A histidine flanked by an asparagine and a glutamine sat in a loop at the heart of the site on the target, UPF0339 protein PM0519 from Pasteurella multocida. The binder was an antibody Fv. All structures were computed, and every statement about binding rests on a prediction for the interface, not on a measurement.

Target: MALGWYELKLAKDGQFMFNLKAANSQVILTSELYRSRSAAENGIASVQKNGLDEKNFEVRVAKNDKPYFVLKAKNHQEIGRSQYYSSSVSAKKGIVSVTKNAASTVIKDLTNEA

Starting design: VH: EVQLVQSGAEVKKPGESLKISCKGSGYTFTDYMIGWVRQMPGKGLEWMGDINPKTSYAYYSEKFKVQVTISADKSISTAYLQWSSLKASDTAMYYCARLDNDEGYYYDYWGQGTLVTVSS VL: DIVMTQTPLSLSVTPGQPASISCRSSQSLLSDFGRTYLHWYLQKPGQSPQLLIYEASKRFEGVPDRFSGSGSGTDFTLKISRVEAEDVGVYYCMQNVESPYTFGQGTKVEIK

This is the structural model for those sequences.
């Protein structure tokens, strides 16, 4: 069974970020913005550790009434968040997808593709 | 220069409400969290909670969760600590502090403190 | 909750002499991000706390190099190589590896 991968990227403002993708190339978790590459790489490592356990996820409802989830560390640091879903059931399926893909050690460095 | 400027000292009676403020300047306010720390007279430091101004999501110490509300108004770069009904035991110094959420995870700059005195 | 225990609670130091403060935690302070979330603060008389050392050993900007931090896991030390009059105050260790964030009891440093 193929695992997804992480993509390390530069945002428009020059800060670093990453996406976790499933094997079908869908983005299933998007990180916060980081001022340094090393911070973003540590964020990837945190997803690899914390993203295996559904207990570390929290489903939230945005102002537009759409559910999404966040992955958090024990100290409330938000590691990443999902897209918006049409239902909480779909958001929970998204959490399961992250738990299946978080262990991936494949990291694609896209910071030079701007 | 990064600065956190808090509202002035308050003298209150039990049962009164209060909202104290912490205004950040010299940085992009929504890029950092703001925490609140209590210091009772002659005592050490106690963490009360944090707010993420970008999301408005607040995190509380269980000890303070029912007693206070933490909020922010990002349009004026200001965080707030609020009581609906003060008690004499709320007499303390209250500090806000900026939480670096990038290279580390620590309070780097602190406000000057707001002394709250609650007495009958 | 993670308990932070400082020793000693009070120090009286001759100017120019070294000082050492211990901080022990009830569990490891190694974060999920691979960093040690143990920080040292100084509260000078009548002032707000100020950051000295972050991540156990990293000196914050503007902090004199006579301050150094060391340790890992659950056992940490702050050292002042030569105590000066301006170093008087209460020193706190703090963890924020998990909620609730907790401080040590404080160590009051005085000049003899």
């Amino acid at each position: 069974m193929a695992l997804g991968w992480y993509e390390l990227k530069l945002a428009k403002d020059g800060q670093f970020m990453f996406n976790l993708k499933a094997a079908n190339s869908q983005v299933i978790l998007t990180s916060e913005l980081y001022r340094s590459r090393s911070a973003a790489e540590n964020g990837i490592a945190s997803v690899q550790k914390n993203g295996l356990d559904e207990k570390n996820f929290e489903v939230r409802v945005a102002k537009n009434d759409k559910p999404y989830f966040v992955l958090k560390a024990k100290n409330h640091q938000e590691i990443g968040r999902s897209q918006y879903y049409s239902s909480s059931v779909s958001a929970k399926k998204g959490i399961v997808s992250v738990t299946k893909n978080a262990a991936s050690t494949v990291i694609k460095d896209l910071t030079n593709e701007a | 220069e990064v600065q956190l400027v808090q509202s002035g000292a308050e003298v209150k009676k039990p049962g009164e409400s209060l909202k104290i403020s912490c205004k950040g300047s010299g940085y992009t306010f929504t890029d950092y969290m703001i925490g609140w720390v209590r210091q009772m007279p002659g005592k050490g430091l106690e963490w009360m909670g944090d707010i993420n101004p970008k999301t408005s999501y607040a995190y509380y110490s269980e000890k303070f969760k029912v007693q206070v509300t933490i909020s922010a108004d990002k349009s004026i770069s200001t965080a707030y600590l609020q009581w609906s009904s003060l008690k004499a035991s709320d007499t303390a110094m209250y500090y806000c502090a900026r939480l670096d959420n990038d290279e580390g995870y620590y309070y780097d700059y602190w406000g000057q403190g707001t002394l709250v005195t609650v007495s009958s | 909750d993670i308990v932070m225990t400082q020793t000693p609670l009070s120090l009286s130091v001759t100017p120019g002499q070294p000082a050492s403060i211990s901080c022990r935690s009830s569990q490891s302070l190694l974060s999920d991000f691979g960093r040690t979330y143990l920080h040292w603060y100084l509260q000078k008389p009548g002032q707000s706390p100020q950051l000295l050392i972050y991540e156990a050993s990293k000196r914050f900007e503007g902090v004199p190099d006579r301050f150094s931090g060391s340790g890992s896991g659950t056992d940490f030390t702050l050292k002042i190589s030569r105590v000066e009059a301006e170093d008087v105050g209460v020193y706190y260790c703090m963890q924020n590896v998990e909620s609730p964030y907790t401080f040590g009891q404080g160590t009051k440093v005085e000049i003899k």

Numbering is sequential along each chain. Binder residues are marked VH or VL, and unmarked residues belong to the target. At the start, VL CDR3, VH Tyr59 and VH Tyr105 surrounded the loop from Lys74 to Glu78, which holds that histidine, His76. VL CDR1 lay against the helix carrying Ser46 and Asn50, while aspartates in VH CDR3 met Arg35.

The first mutant changed VH Asn101 to Tyr, VL Asp32 to Lys and VL Phe33 to Leu. The asparagine had hydrogen-bonded to Gln77, the aspartate to Asn50, and the phenylalanine had covered Gly43, Ser46 and Gln77. It ranked worse than the start. No reliable binding pose emerged, so the cause could not be traced.

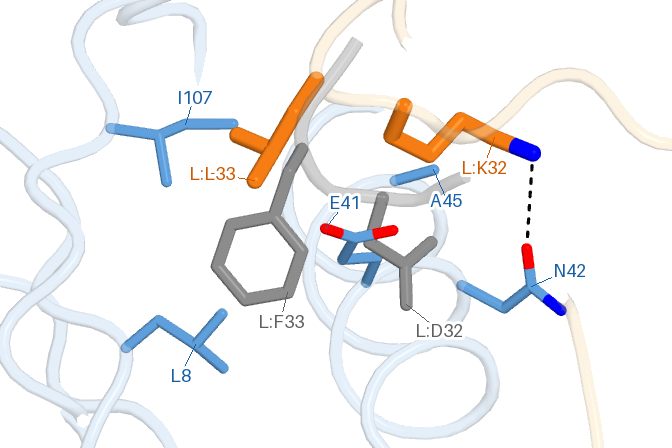
VL Phe33 to Leu and VL Asp32 to Lys, with the old binder overlaid on the new pose, old side chains gray, new ones orange and target residues, including Glu41, Asn42 and Ala45, blue. These views use one predicted model apiece and draw its polar contacts as dashes; some don't hold up in repeat predictions, and the text doesn't count them.

The second mutant combined VH Asp102 to Lys with VL Asn96 to Thr. The aspartate had formed a salt bridge with Arg35, and the asparagine's backbone had bonded to Asn75. The pair was expected to enhance affinity and became the running best. VH Lys102 made a backbone hydrogen bond to Gln77, VL Thr96 kept the Asn75 bond, and VH Glu103 settled against Arg35. The old salt bridge thus seemed dispensable, though neither change could be credited alone.

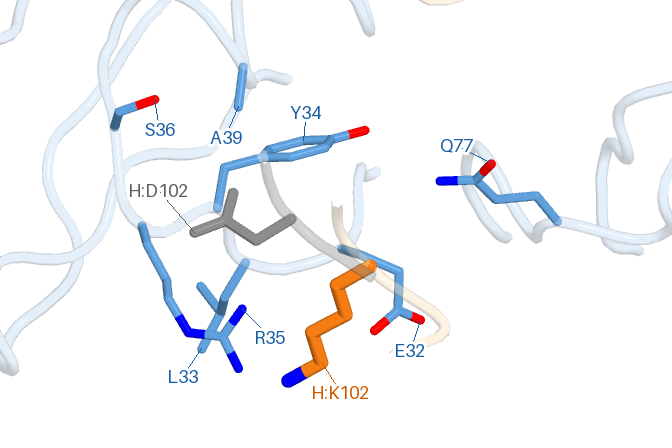
VH Asp102 to Lys, shown with target Glu32, Arg35 and Gln77.

Next came VH Lys102 to Arg, replacing a residue that had bonded to Gln77 only through its backbone. This ranked better and was carried forward. The arginine lay against Glu32, Leu33 and Arg35 and formed a salt bridge with Glu32. Its broad guanidinium group probably added enough packing and charge pairing to outweigh the nearby positive charge of Arg35.

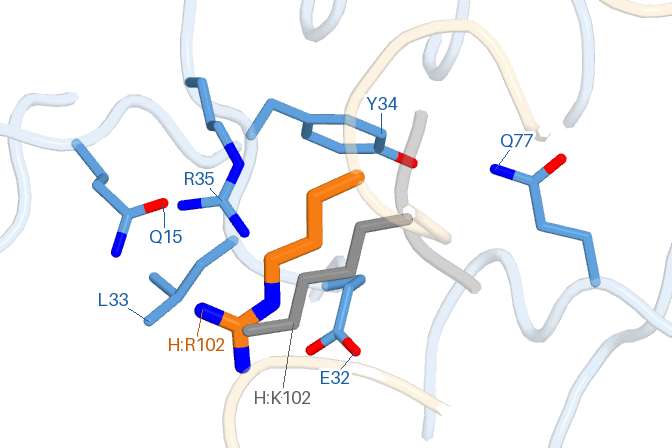
VH Lys102 to Arg, shown with target Gln15, Glu32, Leu33 and Arg35.

VH Tyr107 to Asp altered a residue with no consistent target contact. The change was expected to reduce affinity and was dropped. The aspartate made no lasting contact either, so direct interactions did not explain the result. The aromatic ring may have supported the shape of VH CDR3.

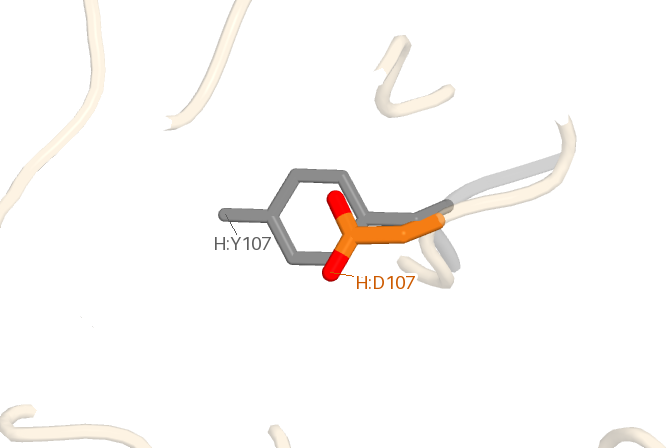
VH Tyr107 to Asp, with no target residue near enough to draw.

The fifth mutant changed VH Asp100 to Val, VH Asn101 to Tyr and VL Thr96 to His. These positions had supplied, respectively, a salt bridge to Arg35 and backbone bonds to Gln77 and Asn75. It ranked far worse than the running best and could not be placed on the target with confidence. A lost charge pair and crowding by two rings were plausible but unseparated causes.

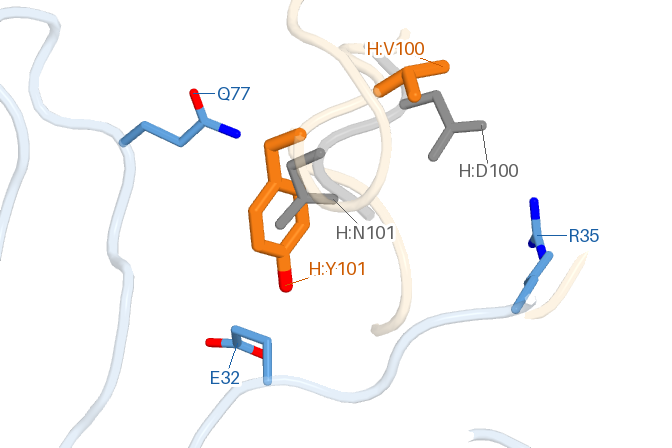
VH Asn101 to Tyr and VH Asp100 to Val, shown with target Glu32, Arg35 and Gln77.

VH Tyr59 to Thr was then paired with VH Tyr105 to His. The first tyrosine had bonded to Arg60 and Glu78 and rested on His76, while the second had covered Asn75 and Gln77 and bonded to His76. The mutant ranked worse. VH Thr59 retained only the His76 contact, whereas VH His105 still lay on Asn75 and Gln77 and bonded to Asn75. Threonine's short reach may have cost useful hydrogen bonds, although either change could have been responsible.

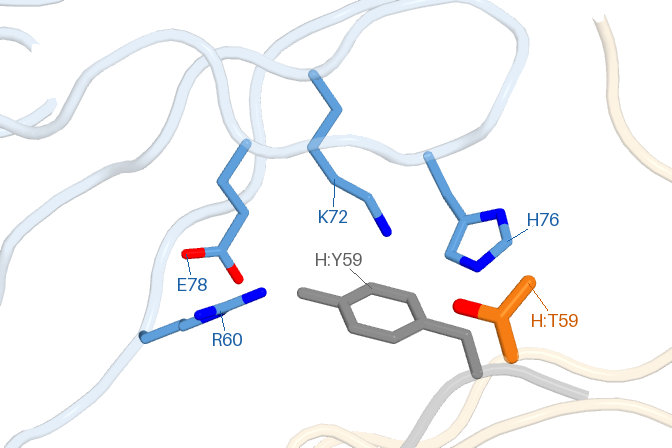
VH Tyr59 to Thr, shown with target Arg60, Lys72, His76 and Glu78.

VL Val97 to Gln replaced a side chain that only grazed Lys74 and Asn75. It was expected to reduce affinity. Glutamine stayed just as peripheral, leaving no direct explanation. Elsewhere, hydrogen bonds from VH Asp50 to His76 and VH Asn101 to Gln77 disappeared as others formed, suggesting an indirect effect on the fit.

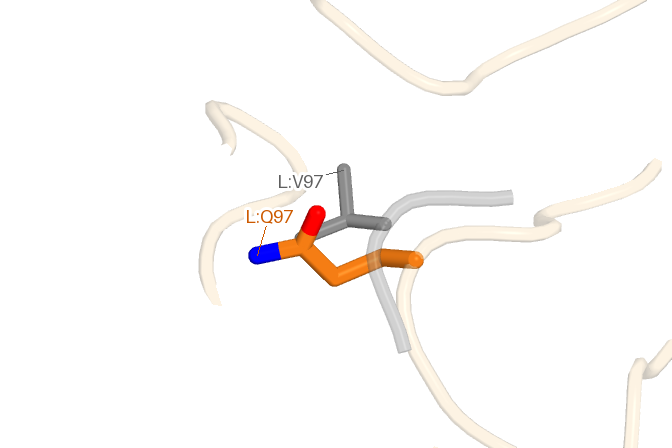
VL Val97 to Gln, with no target residue within drawing range.

The eighth mutant carried VH Tyr57 to Lys, VL Phe33 to Asp and VL Ser99 to Asp. The tyrosine had leaned on Arg60, the phenylalanine had nestled among Asn42, Gly43, Ser46, Ala73, Gln77 and Ile79, and the serine had shared a backbone hydrogen bond with Lys74. Together the changes ranked worse. VH Lys57 gained a salt bridge to Glu58, but VL Asp33 touched only Asn42, and VL Asp99 exchanged the Lys74 bond for one to His76. The new charge pair apparently did not offset the losses.

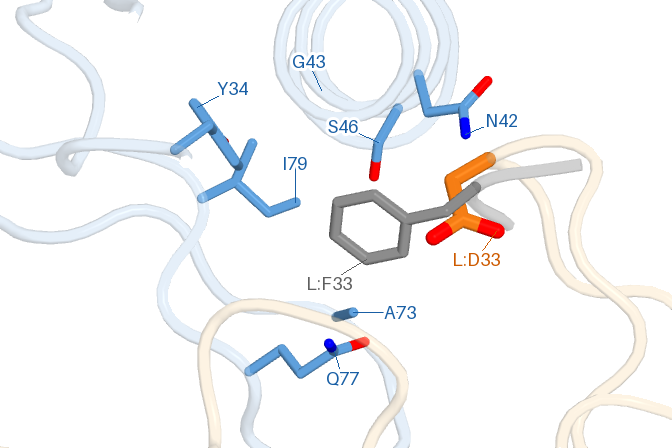
VL Phe33 to Asp, shown with target Asn42, Ser46, Ala73 and Ile79.

VL Phe33 to Asp recurred alongside VH Met33 to Arg and VL Tyr101 to Phe. The phenylalanine had spanned helix and loop, the methionine had brushed His76, and the tyrosine had hydrogen-bonded to His76 and the Asn75 backbone. This set was expected to reduce affinity. VL Asp33 touched only Ser46, VH Arg33 remained marginal, and VL Phe101 rested on Asn75 without either bond. Removing the tyrosine hydroxyl was a plausible contributor.

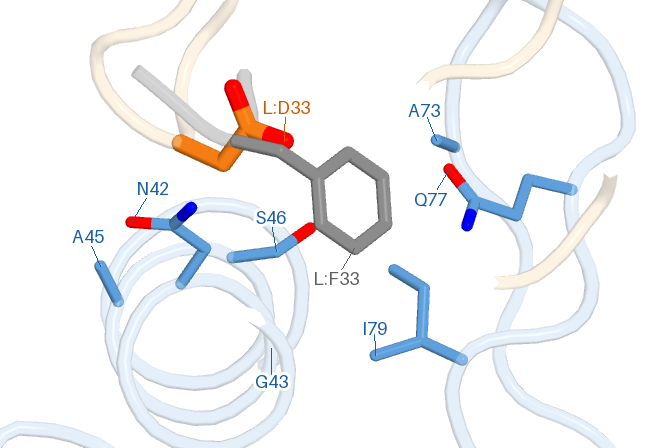
VL Phe33 to Asp, shown with target Asn42, Ala45, Ser46 and Gln77.

The tenth mutant joined VH Tyr57 to Lys, VH Asn101 to Arg and VL Phe33 to Asp. The old residues had contacted Arg60, Gln77 and the surface between helix and loop, respectively. It ranked slightly better, and all three changes entered the running best. VH Lys57 formed a salt bridge with Glu58 and VH Arg101 another with Glu32, while VL Asp33 lay on Asn42 and Ser46. VH Arg102 now bonded to Gln15. The charge pairs may have narrowly compensated for the lost ring. The eighth mutant shared two of these changes, so the difference lay in adding VH Arg101, keeping VL Ser99, or both.

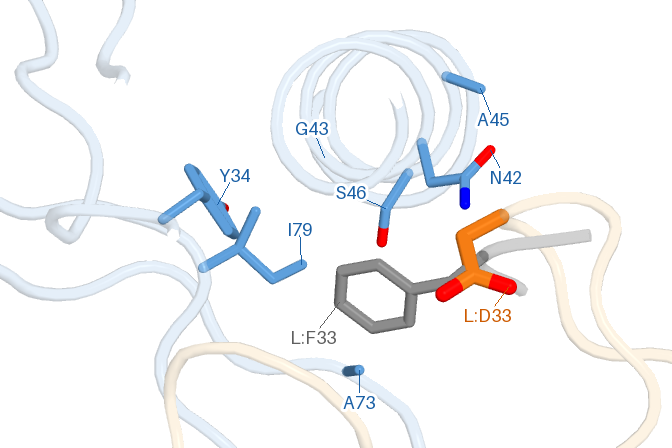
VL Phe33 to Asp, shown with target Tyr34, Asn42, Ser46 and Ile79.

VH Asp100 to Gly, VH Tyr105 to Thr and VL Asp32 to Trp followed. In that order, the old residues had paired with Arg35, covered Asn75 and Gln77, and met Lys49 and Asn50. The combination was expected to reduce affinity sharply. The glycine had no stable contact, the threonine scarcely reached the loop, and the tryptophan lay among Tyr34, Gly43, Ser46, Ala73 and Ile79. The binder shifted and lost its salt bridges to Glu58 and Glu32, so the new packing probably came at the expense of the wider fit.

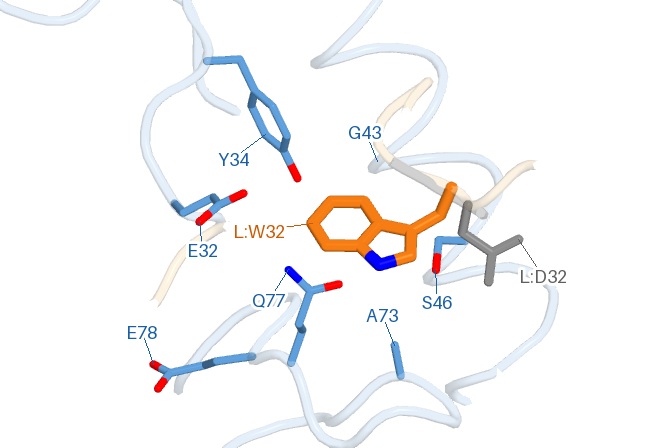
VL Asp32 to Trp, with the old binder overlaid on the new pose, shown with target Tyr34, Gly43, Ser46 and Ala73.

The twelfth mutant changed VH Arg102 to Trp, VL Asp33 to Gln and VL Glu98 to Gln. The arginine had contacted Gln15 and Leu33, the aspartate Asn42 and Ser46, and the glutamate Lys74. It ranked far worse. VH Trp102 lay on Leu33 and Arg35 without the Gln15 bond, VL Gln33 added bonds to Asn42 and Gln77, and VL Gln98 stayed on Lys74. Losing the arginine, along with the bridge from VH Lys57 to Glu58, may have outweighed those additions.

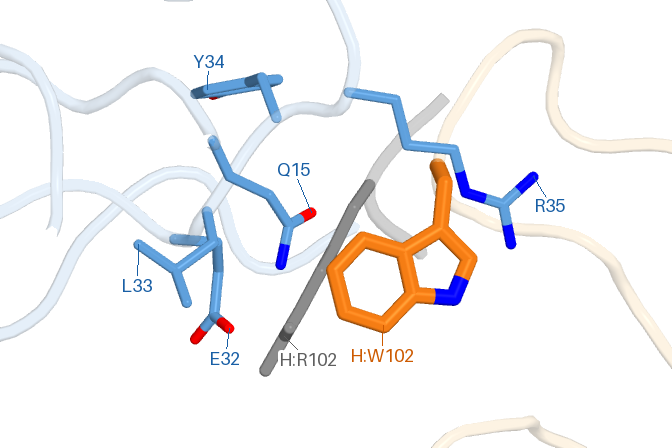
VH Arg102 to Trp, shown with target Gln15, Leu33 and Arg35.

VL Asp32 to Val replaced a residue that had touched Lys49 and hydrogen-bonded to Asn50. Predicted affinity was essentially unchanged, and the running best kept its aspartate. Valine retained only the Lys49 contact, suggesting that the Asn50 bond contributed little.

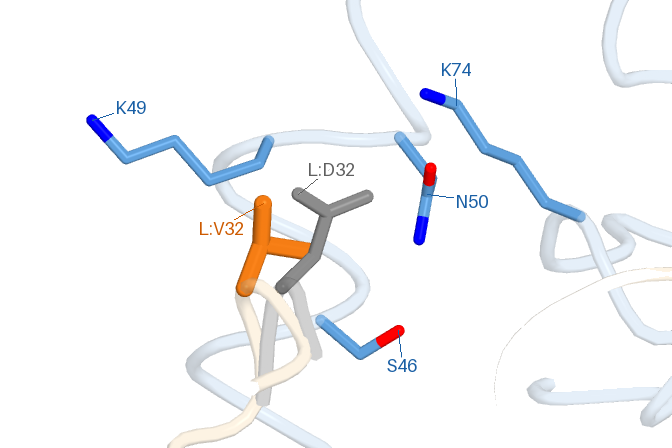
VL Asp32 to Val, shown with target Ser46, Lys49 and Asn50.

Another mutant paired VH Tyr105 to Asp with VL Asp33 to Leu. The tyrosine had lain across Asn75 and Gln77, and the aspartate against Asn42 and Ser46. This ranked far worse, with no dependable pose to inspect. Exchanging a broad ring for a small charged group beside the central loop was a likely cause, though it was not tested alone.

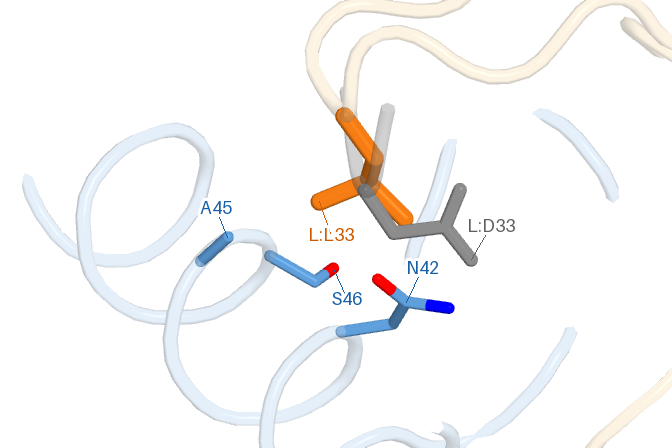
VL Asp33 to Leu, shown with target Asn42, Ala45 and Ser46.

The fifteenth mutant combined VH Arg102 to Lys, VL Asp33 to Leu and VL Val97 to Phe. The arginine had engaged Gln15 and Leu33, the aspartate had met the helix, and the valine had skimmed Lys74 and Asn75. These changes were expected to reduce affinity greatly. VH Lys102 made only a backbone bond to Gln77, VL Leu33 covered Asn42, Gly43 and Ser46, and VL Phe97 remained peripheral. The salt bridges to Glu58 and Glu32 both vanished. This fitted the earlier preference for arginine over lysine, but the VL changes may have shared the cost.

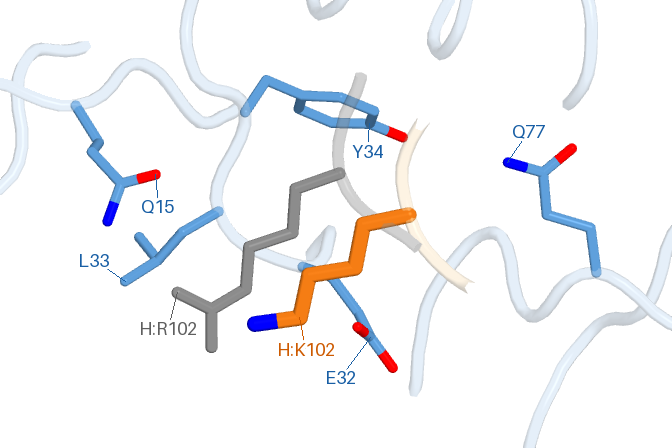
VH Arg102 to Lys, shown with target Gln15, Glu32, Leu33 and Gln77.

The best design overall was the tenth mutant, carrying VH Lys57, VH Arg101, VH Arg102, VL Asp33 and VL Thr96. It ranked far better than the start, and its interface was predicted with moderate confidence.

Final design: VH: EVQLVQSGAEVKKPGESLKISCKGSGYTFTDYMIGWVRQMPGKGLEWMGDINPKTSKAYYSEKFKVQVTISADKSISTAYLQWSSLKASDTAMYYCARLDRREGYYYDYWGQGTLVTVSS VL: DIVMTQTPLSLSVTPGQPASISCRSSQSLLSDDGRTYLHWYLQKPGQSPQLLIYEASKRFEGVPDRFSGSGSGTDFTLKISRVEAEDVGVYYCMQTVESPYTFGQGTKVEIK

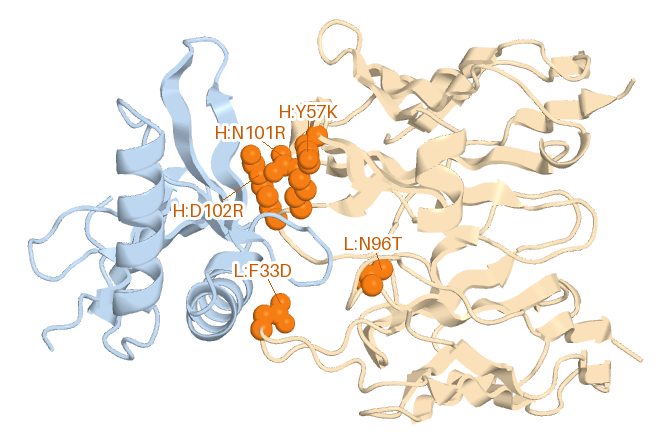
The whole final complex, with the target pale blue, the binder pale orange and side chains that differ from the start as orange spheres.

The predictions favored a binder that enclosed the His76 loop with tyrosines at VH 59, VH 105 and VL 101, whose rings offer packing and whose hydroxyls offer hydrogen bonds. Backbone bonds from the small VL Thr96 and VL Ser99 completed that hold. Around it, they favored complementary charges: VH Lys57 at Glu58, VH Arg101 at Glu32, and VH Asp31 and VH Asp100 at Arg35. Arginine over lysine at VH 102 was the only gain isolated by a single change, so the other preferences were less certain.

The helix side seemed more tolerant, since VL 32 accepted aspartate or valine and VL 33 could lose its ring in one combination. The predictions argued against replacing the tyrosines around the loop and against changes that broke the bridges to Glu32 and Glu58. Every mutant that added an aromatic ring at a nonaromatic position also ranked worse, though each carried other changes. VH Tyr107 and VL Val97 appeared worth keeping despite little or no target contact, because the polar replacement tried at each was expected to reduce affinity.